# Designing a helical minibinder for a thioredoxin-like protein from Fulvivirga

The surface this binder covers has two parts. One is a run of loops and a short helical stretch, with exposed hydrophobic side chains and backbone available for hydrogen bonds. The other is a helix bearing glutamates and phenylalanines. They belong to a thioredoxin-like domain-containing protein from Fulvivirga, and our 77-residue minibinder meets them with its first and third helices.

Target sequence: MRGLRVTIFTSVVFFICSFDYTDQKREKTTINSAEHELTAYVFLAPDCPISLKYLHTLKEMDSIFRSKVEFIGLFPKTYSKNELEEFRREFNIDFDIVIDDNNTLIEEFNISVTPEVILVKAGKVFYQGAIDNWFYALGKNRAKPTEYYLRDAINLTLADKRVKVAKTEAIGCIISK

Starting binder: QEDEHEKRREELQNYIKNNKDLYKDFLKEIDEHSDEDKDEEKEKFKELLDKMKEGKLSEEERREFYKAMRKLIRLFQ

The predicted pose of the binder on its target:
Amino acid sequence: MRGLRVTIFTSVVFFICSFDYTDQKREKTTINSAEHELTAYVFLAPDCPISLKYLHTLKEMDSIFRSKVEFIGLFPKTYSKNELEEFRREFNIDFDIVIDDNNTLIEEFNISVTPEVILVKAGKVFYQGAIDNWFYALGKNRAKPTEYYLRDAINLTLADKRVKVAKTEAIGCIISK
Amino acid sequence: QEDEHEKRREELQNYIKNNKDLYKDFLKEIDEHSDEDKDEEKEKFKELLDKMKEGKLSEEERREFYKAMRKLIRLFQ
């Protein structure tokens, strides 16, 4: 049950303010819970080319960090559960994706584009911004990222070290409100 | 119910308008990709995008738009 306040601010979260489909106790046999030390909330949209281009990166990060970080995708409220389920199936996404009911988290964290991420541990936000710097301006991208914001924030937070780059500006599709 | 359909159409038009440059870049990447297997999907996506900009997309065509875009994004996997 780590990240109480975070859980409060996440989709869950808001199931916490708060939101736990669970707790302590749960799923693939160990779900009770709070087996994950960190949560990475990723705001996405199924009609956003930039969000879709990032799916490969997100699936790789989910796989690499799975034992320690819970990835949760969030769609703005304008999308349906059917659209979400089709999206998960079509792209073989293993991490959970939910609708941000009433855009509560989007408003709380002032999320303006997709994809944008929030990294949370124990109720506290440790990073917010772009996944990496693959896109450095609207319509402009690098062949490969040169700065790995979310990955570095995860590794530093897991090591109990200060996140050096705790906030960046995400480049992406503007969210309809 | 009619109000919901009109609201959704307006939301989608605004979304496309607000993200116009991103969709133009996506279309440019699609046109520059020489995968003949995807020519039909490229044309379908362009047709649906034009209808969407004009606010003429039905609910079924909105689903087709998502499907076409998802198929085309695989060019970059």

All structures and outcomes here are model predictions, untested by experiment. Every mutation is in the binder, and each candidate is built on and compared with the current lead, initially the starting design.

Candidate 1. Problem: Is any binding penalty predicted from Glu11Arg and Leu22Tyr, both in helix 1? Solution: Yes, a penalty, so the starting design stays. Arg11 rests against target Thr78, which the glutamate only grazed. Tyr22 keeps the leucine's contacts with target Ile50, Leu138 and Cys173 and adds a hydrogen bond to the Gly172 backbone. These gains do not explain the result, though the ring may be too bulky here.

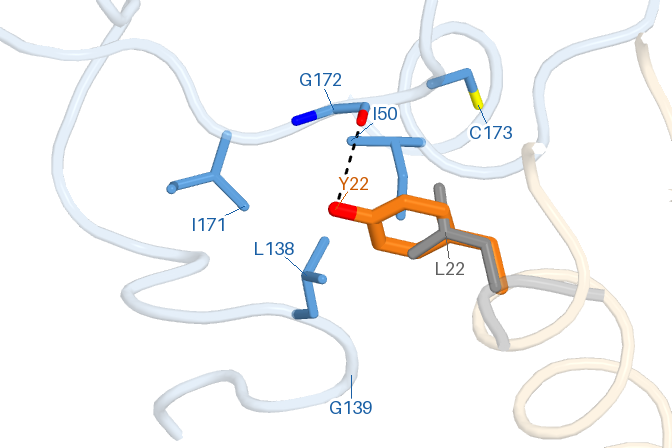
Leu22Tyr near target Ile50, Leu138, Gly172 and Cys173, with the old side chain gray, the new one orange and target residues blue. The close-ups each come from a single predicted structure, whose polar contacts are dashed; the discussion ignores those that don't recur across predictions.

Candidate 2. Problem: Is the Tyr66Ser variant, changed in helix 3, predicted to be a poorer binder than the current lead? Solution: No, it is a better one and becomes the lead. The tyrosine hydrogen-bonded to target Asp47 and Glu83. Serine still touches Asp47 and bonds to Glu83, and now bonds to the Pro46 backbone too. Binder Arg62 gains a salt bridge to target Asp47, suggesting that the smaller residue lets the helix settle more favorably.

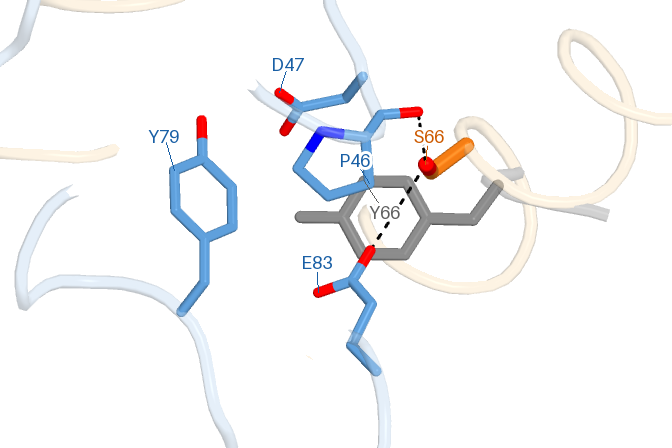
Tyr66Ser with target Pro46, Asp47, Tyr79 and Glu83.

Candidate 3. Problem: Which direction does predicted binding move with Arg74Asn, near the end of helix 3? Solution: Sharply downward, and the mutation is dropped. The arginine lay against target Glu90 and Phe91 and formed a salt bridge with the glutamate. Asparagine, short and neutral, holds on to neither. As the only mutation, it points to the value of arginine's reach and charge.

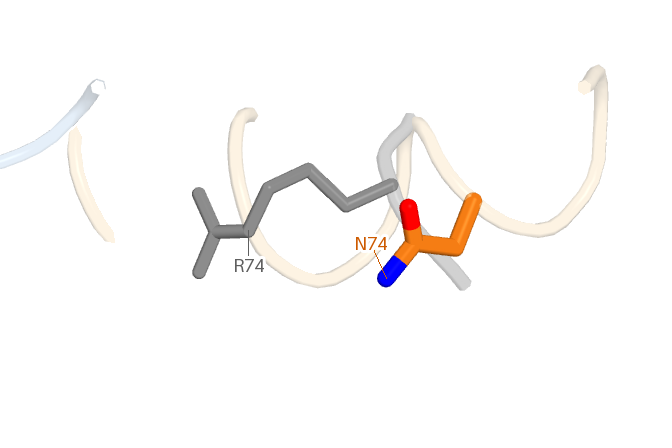
Arg74Asn, with the old binder laid onto the new pose and no target residue close enough to draw.

Candidate 4. Problem: Do Glu11Asp, Phe26Tyr and Arg70Met carry a predicted binding penalty? Solution: Yes, a large one, and the lead stands. The variant cannot be placed reliably, so its contacts are unknown. In the lead, binder Glu11 is peripheral, Phe26 covers target Pro49, and Arg70 forms salt bridges with target Glu83, Glu86 and Glu90. Losing that charge is a plausible cause, but it is not tested alone.

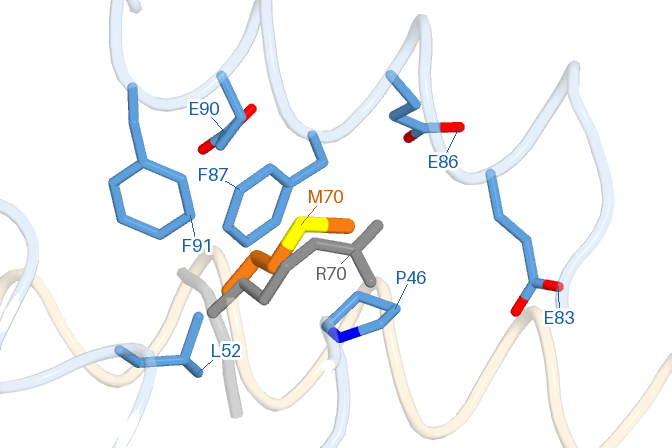
Arg70Met with target Glu83, Glu86, Glu90 and Phe91.

Candidate 5. Problem: Is the variant with Tyr15Ile and Asn19Leu, in helix 1, expected to bind more poorly than the current lead? Solution: Yes, far more poorly, and it is set aside with its binding position uncertain. Binder Tyr15 had hydrogen-bonded to target Asp47, and Asn19 to the backbone of target Ile174. Neither hydrocarbon replacement can make such a bond, which may account for the decline.

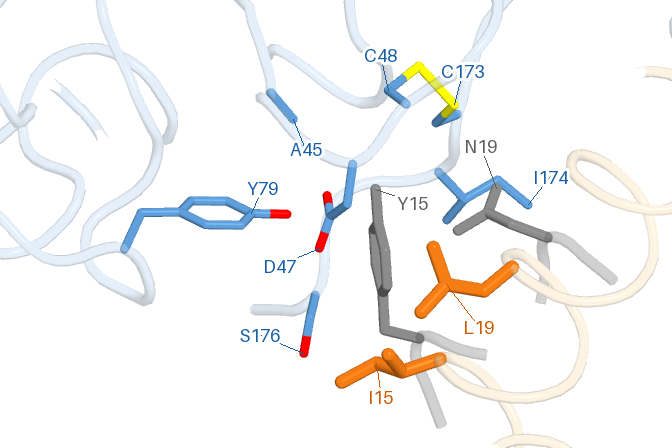
Tyr15Ile and Asn19Leu laid onto the earlier design's pose, near target Asp47, Cys173, Ile174 and Ser176.

Candidate 6. Problem: Which way does modelled binding go with Glu29Arg, Ser66Gly and Arg74Lys? Solution: Steeply downward, leaving the lead unchanged. In helix 1, Arg29 finds hydrogen bonds to target Gly139 and Asn141, but replaces a salt bridge to target Lys53 with a like-charge encounter. Gly66 lacks the serine's hydrogen bonds. Lys74 touches target Phe91 and bonds to the Glu90 backbone, but loses the salt bridge. Any of these losses could contribute.

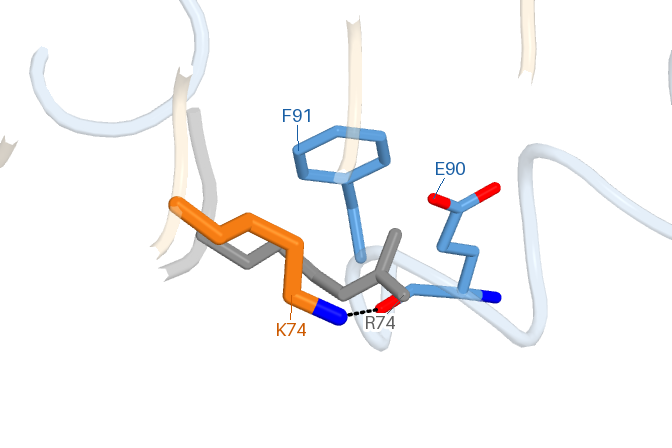
Arg74Lys with target Glu90 and Phe91.

Candidate 7. Problem: Is there a computed binding penalty from Arg8Met, Ser66Asp and Ile73Val? Solution: Yes, a heavy one, so none is kept. No dependable arrangement of the complex emerges. Previously, binder Arg8 touched target Thr78 and binder Ile73 touched target Leu52. Asp66 would put a negative charge beside target Asp47 and Glu83, making repulsion a reasonable but unproven explanation.

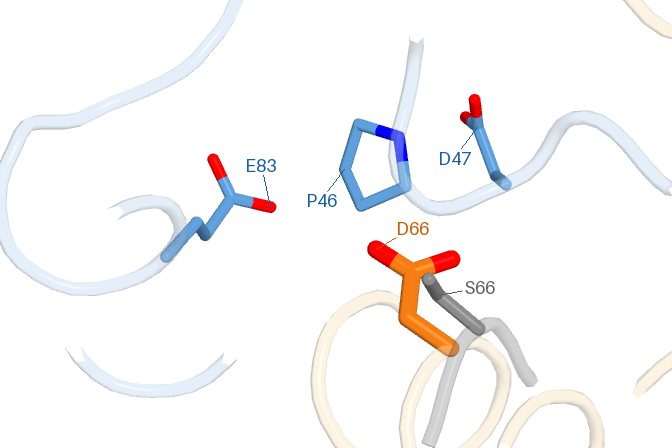
Ser66Asp with target Pro46, Asp47 and Glu83.

Candidate 8. Problem: Do Asn19Asp and Lys67Arg make a poorer predicted binder than the current lead? Solution: Yes, a poorer one, and the pair is discarded. Asp19 loses the asparagine's contacts with target Cys173 and Ile174, including the backbone hydrogen bond, perhaps because aspartate has no side-chain donor. In helix 3, Arg67 only brushes target Glu86, with which the lysine had paired. The binder also shifts, and its Tyr15 and Tyr23 lose contacts with target Asp47.

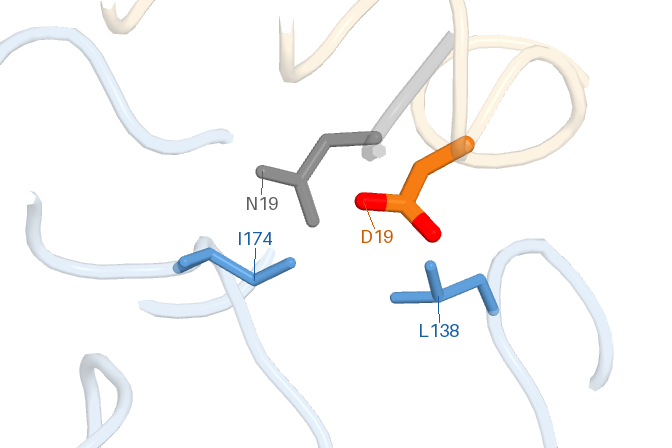
Asn19Asp near target Leu138 and Ile174, with the old binder laid onto the new pose.

Candidate 9. Problem: Where does predicted binding move with Glu11Gln? Solution: Nowhere much; it stays about flat and the lead is retained. The glutamate skimmed target Thr78 and Ser176, whereas glutamine hydrogen-bonds to the backbone of target Lys177. A bond at this exposed edge probably offers little over bonding to water.

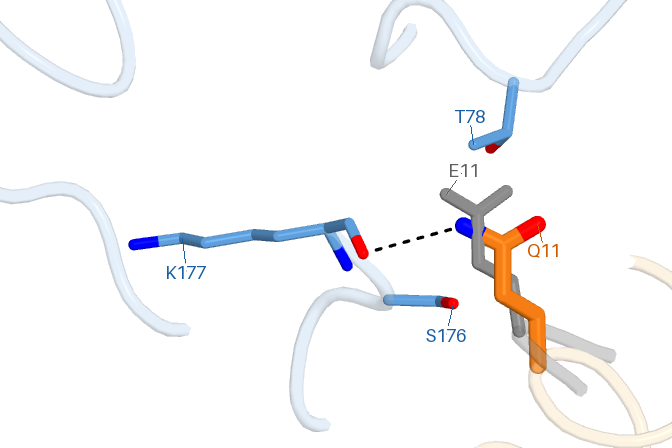
Glu11Gln with target Thr78, Ser176 and Lys177.

Candidate 10. Problem: Any predicted binding penalty from Arg62Gln and Ser66Asn, in helix 3? Solution: Yes, a large one, and both are dropped. Gln62 gives up the arginine's salt bridges to target Asp47 and Glu83 and its contact with Tyr79. Asn66 still bonds to target Glu83, but no longer to the Pro46 backbone. Lost charge and a poorer fit may both matter.

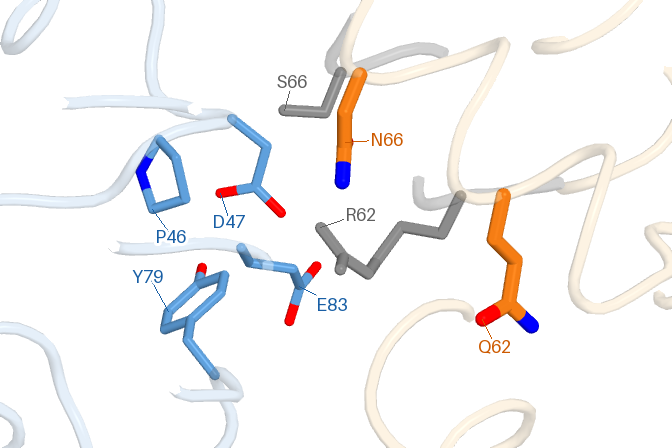
Ser66Asn and Arg62Gln with target Pro46, Asp47, Tyr79 and Glu83.

Candidate 11. Problem: Is the variant carrying Tyr15Lys and Tyr23Leu a poorer binder than the current lead in the prediction? Solution: Yes, much poorer, so it goes no further. Lys15 lies against target Ile174 and bonds to Ser176, while Leu23 still touches target Pro49. Both tyrosine hydrogen bonds to target Asp47, one of them to its backbone, disappear. The new contacts apparently cannot compensate.

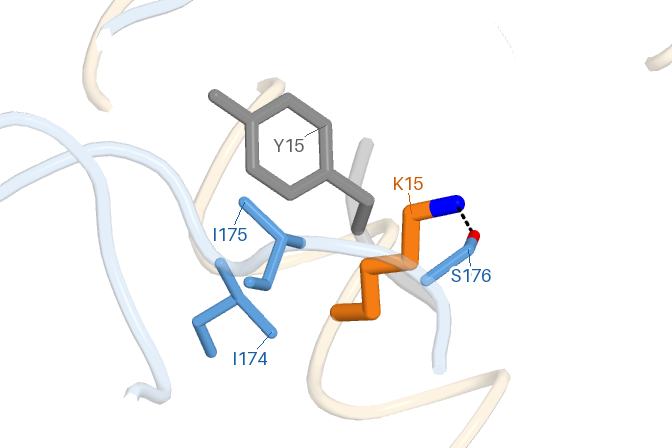
Tyr15Lys near target Ile174, Ile175 and Ser176, with the old binder laid onto the new pose.

Candidate 12. Problem: Which direction does computed binding take with Asn18His, Asp21Ile and Leu22Ile, in helix 1? Solution: Upward, and all three enter the lead. His18 keeps the contact with target Ile174, reaches Leu138 and bonds to the Gly172 backbone. Ile21 also meets target Leu138, where the aspartate had no lasting partner. Ile22 adds target Pro49 and Gly172 to the leucine's contacts. Together they seem to cover this hydrophobic patch more fully, though their individual shares are unknown.

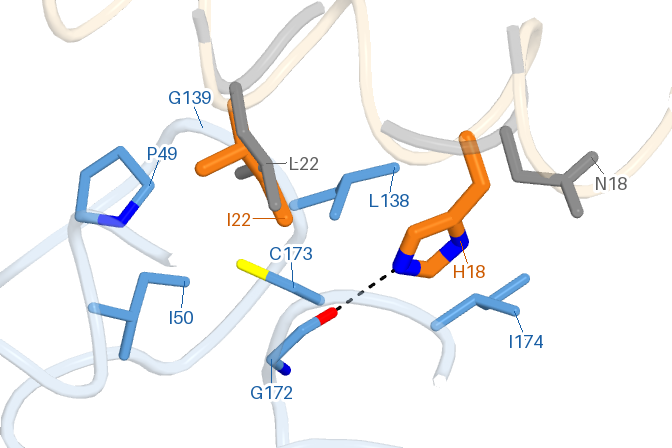
Leu22Ile and Asn18His with target Pro49, Ile50, Leu138, Gly172 and Ile174.

Candidate 13. Problem: Is a binding penalty expected from Glu11Asp and Arg62Glu? Solution: Yes, a penalty, and the lead holds. Binder position 11 stays clear of the target with either residue. Glu62 loses the salt bridges to target Asp47 and Glu83 and the contact with Tyr79. Reversing the charge beside these acids is the likelier cause.

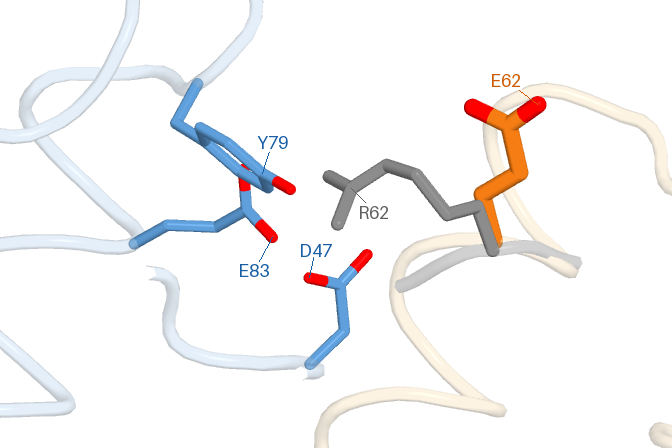
Arg62Glu with target Asp47, Tyr79 and Glu83.

Candidate 14. Problem: Do Lys67Arg and Met69Ile, in helix 3, give a poorer predicted binder than the current lead? Solution: No, a better one, which takes over as lead. Arg67 forms a salt bridge with target Glu86, which the lysine in the preceding lead hardly reached. Ile69 keeps the methionine's contacts with target Asp47 and Pro49 but loses Cys48 and Leu52. The new bridge may help, although Lys67Arg made none in candidate 8, so its effect seems to depend on context.

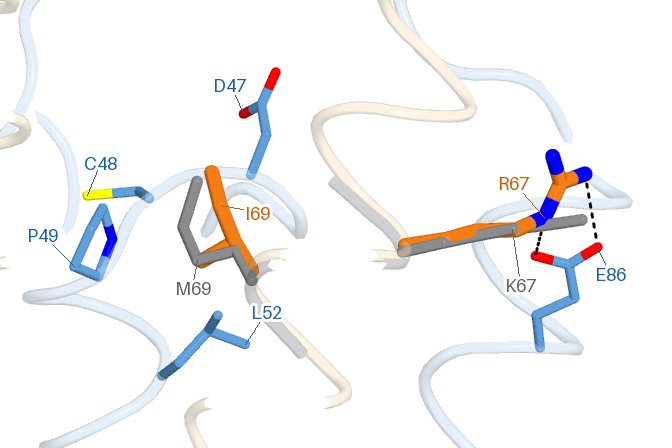
Met69Ile and Lys67Arg with target Asp47, Pro49, Leu52 and Glu86.

Candidate 15. Problem: Which way does predicted binding move with Ile30Val, in helix 1? Solution: It stays roughly level, and isoleucine remains. Neither side chain keeps in contact with the target, so trimming one methyl group probably leaves the interface undisturbed.

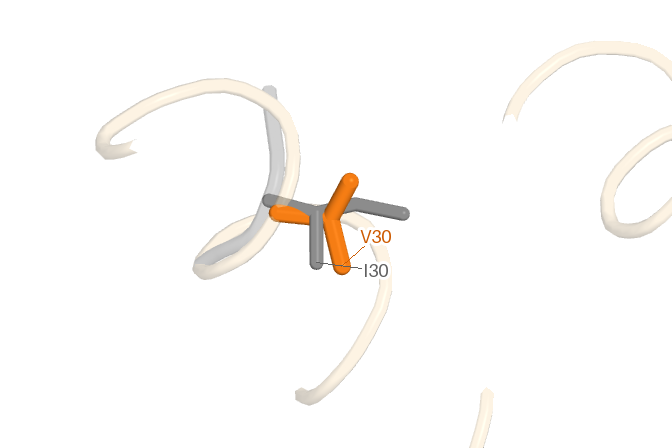
Ile30Val, with no target residue close enough to draw.

Candidate 16. Problem: Any modelled binding penalty from Leu12Tyr in helix 1 and Glu36Asn in helix 2? Solution: Essentially none, and no bonus either, so the lead stays. Neither position engages the target before or after. Elsewhere, binder Ser66 regains a hydrogen bond to target Glu83 while binder Tyr23 loses its bond to target Asp47, with little apparent net effect.

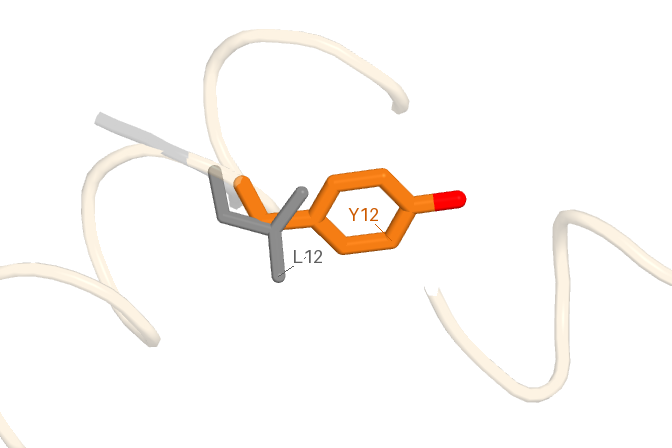
Leu12Tyr, with no target residue near enough to show.

Candidate 17. Problem: Is the variant with Glu4Asp and Ile22Met predicted to bind more poorly than the current lead? Solution: Yes, more poorly, and it is not kept. Binder position 4 has no stable target contact either way. Met22 retains target Ile50 and Leu138 but loses Pro49, Gly172 and Cys173. A compact, branched side chain appears to fill this spot better than a long, flexible one.

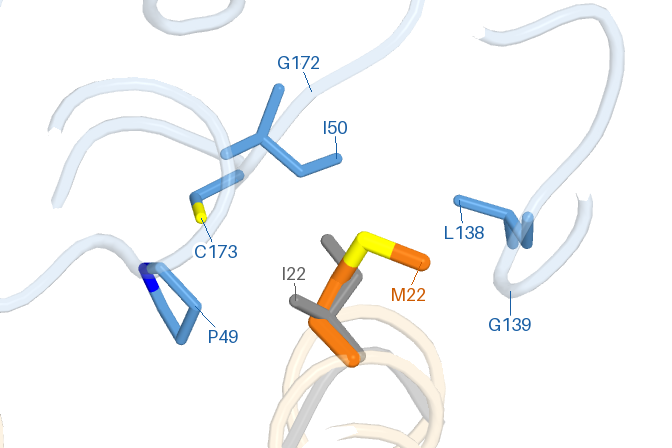
Ile22Met with target Pro49, Ile50, Leu138, Gly172 and Cys173.

Candidate 18. Problem: Where does predicted binding go with Glu4Trp, Phe26Asn and Arg74Met? Solution: Far downward, so the lead is unchanged. Trp4, like the glutamate, stays off the target. Asn26 still touches target Pro49, but without an aromatic face. Met74 lies against target Glu90 and Phe91 yet cannot form the salt bridge. That loss echoes the other replacements of Arg74, though the mutations are not separated here.

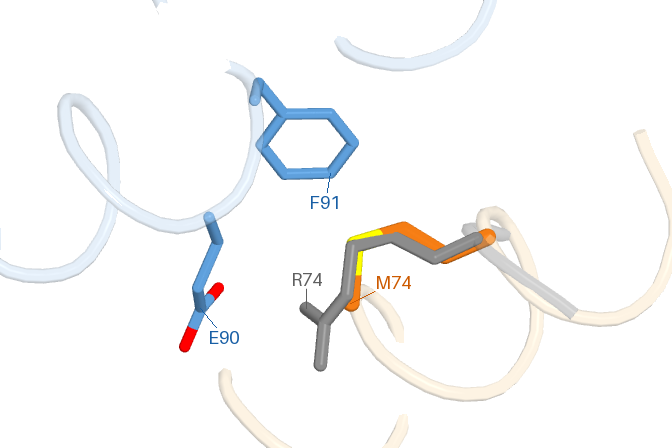
Arg74Met with target Glu90 and Phe91.

The best design overall is candidate 14, which carries Asn18His, Asp21Ile, Leu22Ile, Tyr66Ser, Lys67Arg and Met69Ile. It is predicted to bind far better than the start, with a confidently modelled interface.

Final binder: QEDEHEKRREELQNYIKHNKIIYKDFLKEIDEHSDEDKDEEKEKFKELLDKMKEGKLSEEERREFSRAIRKLIRLFQ

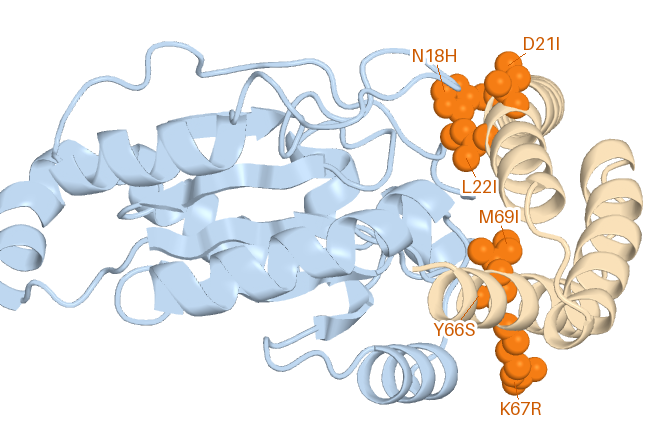
The whole final complex, with the target pale blue, the binder pale orange and side chains that differ from the start as orange spheres.

So what does this target want from a binder? On helix 1, the predictions favor isoleucines at 21 and 22 against the target's Leu138 patch, with His18 and Asn19 bonding to the neighboring target backbone. They also favor keeping binder Tyr15 along target Ile174 to Ser176, Tyr23 and Phe26 over target Pro49, and Glu29 opposite target Lys53. Most of this evidence comes from grouped mutations.

On helix 3, the predictions favor arginines at 62, 67, 70 and 74 facing target Asp47, Glu83, Glu86 and Glu90, a small hydroxyl-bearing serine at 66, and hydrophobic isoleucines at 69 and 73. Single mutations give Ser66 and Arg74 the clearest support. The predictions argue against removing those positive charges, placing acids at 19, 62 or 66, or using tyrosine or methionine at 22, while the changes tried at binder positions 11, 12, 30 and 36 offer no evident gain.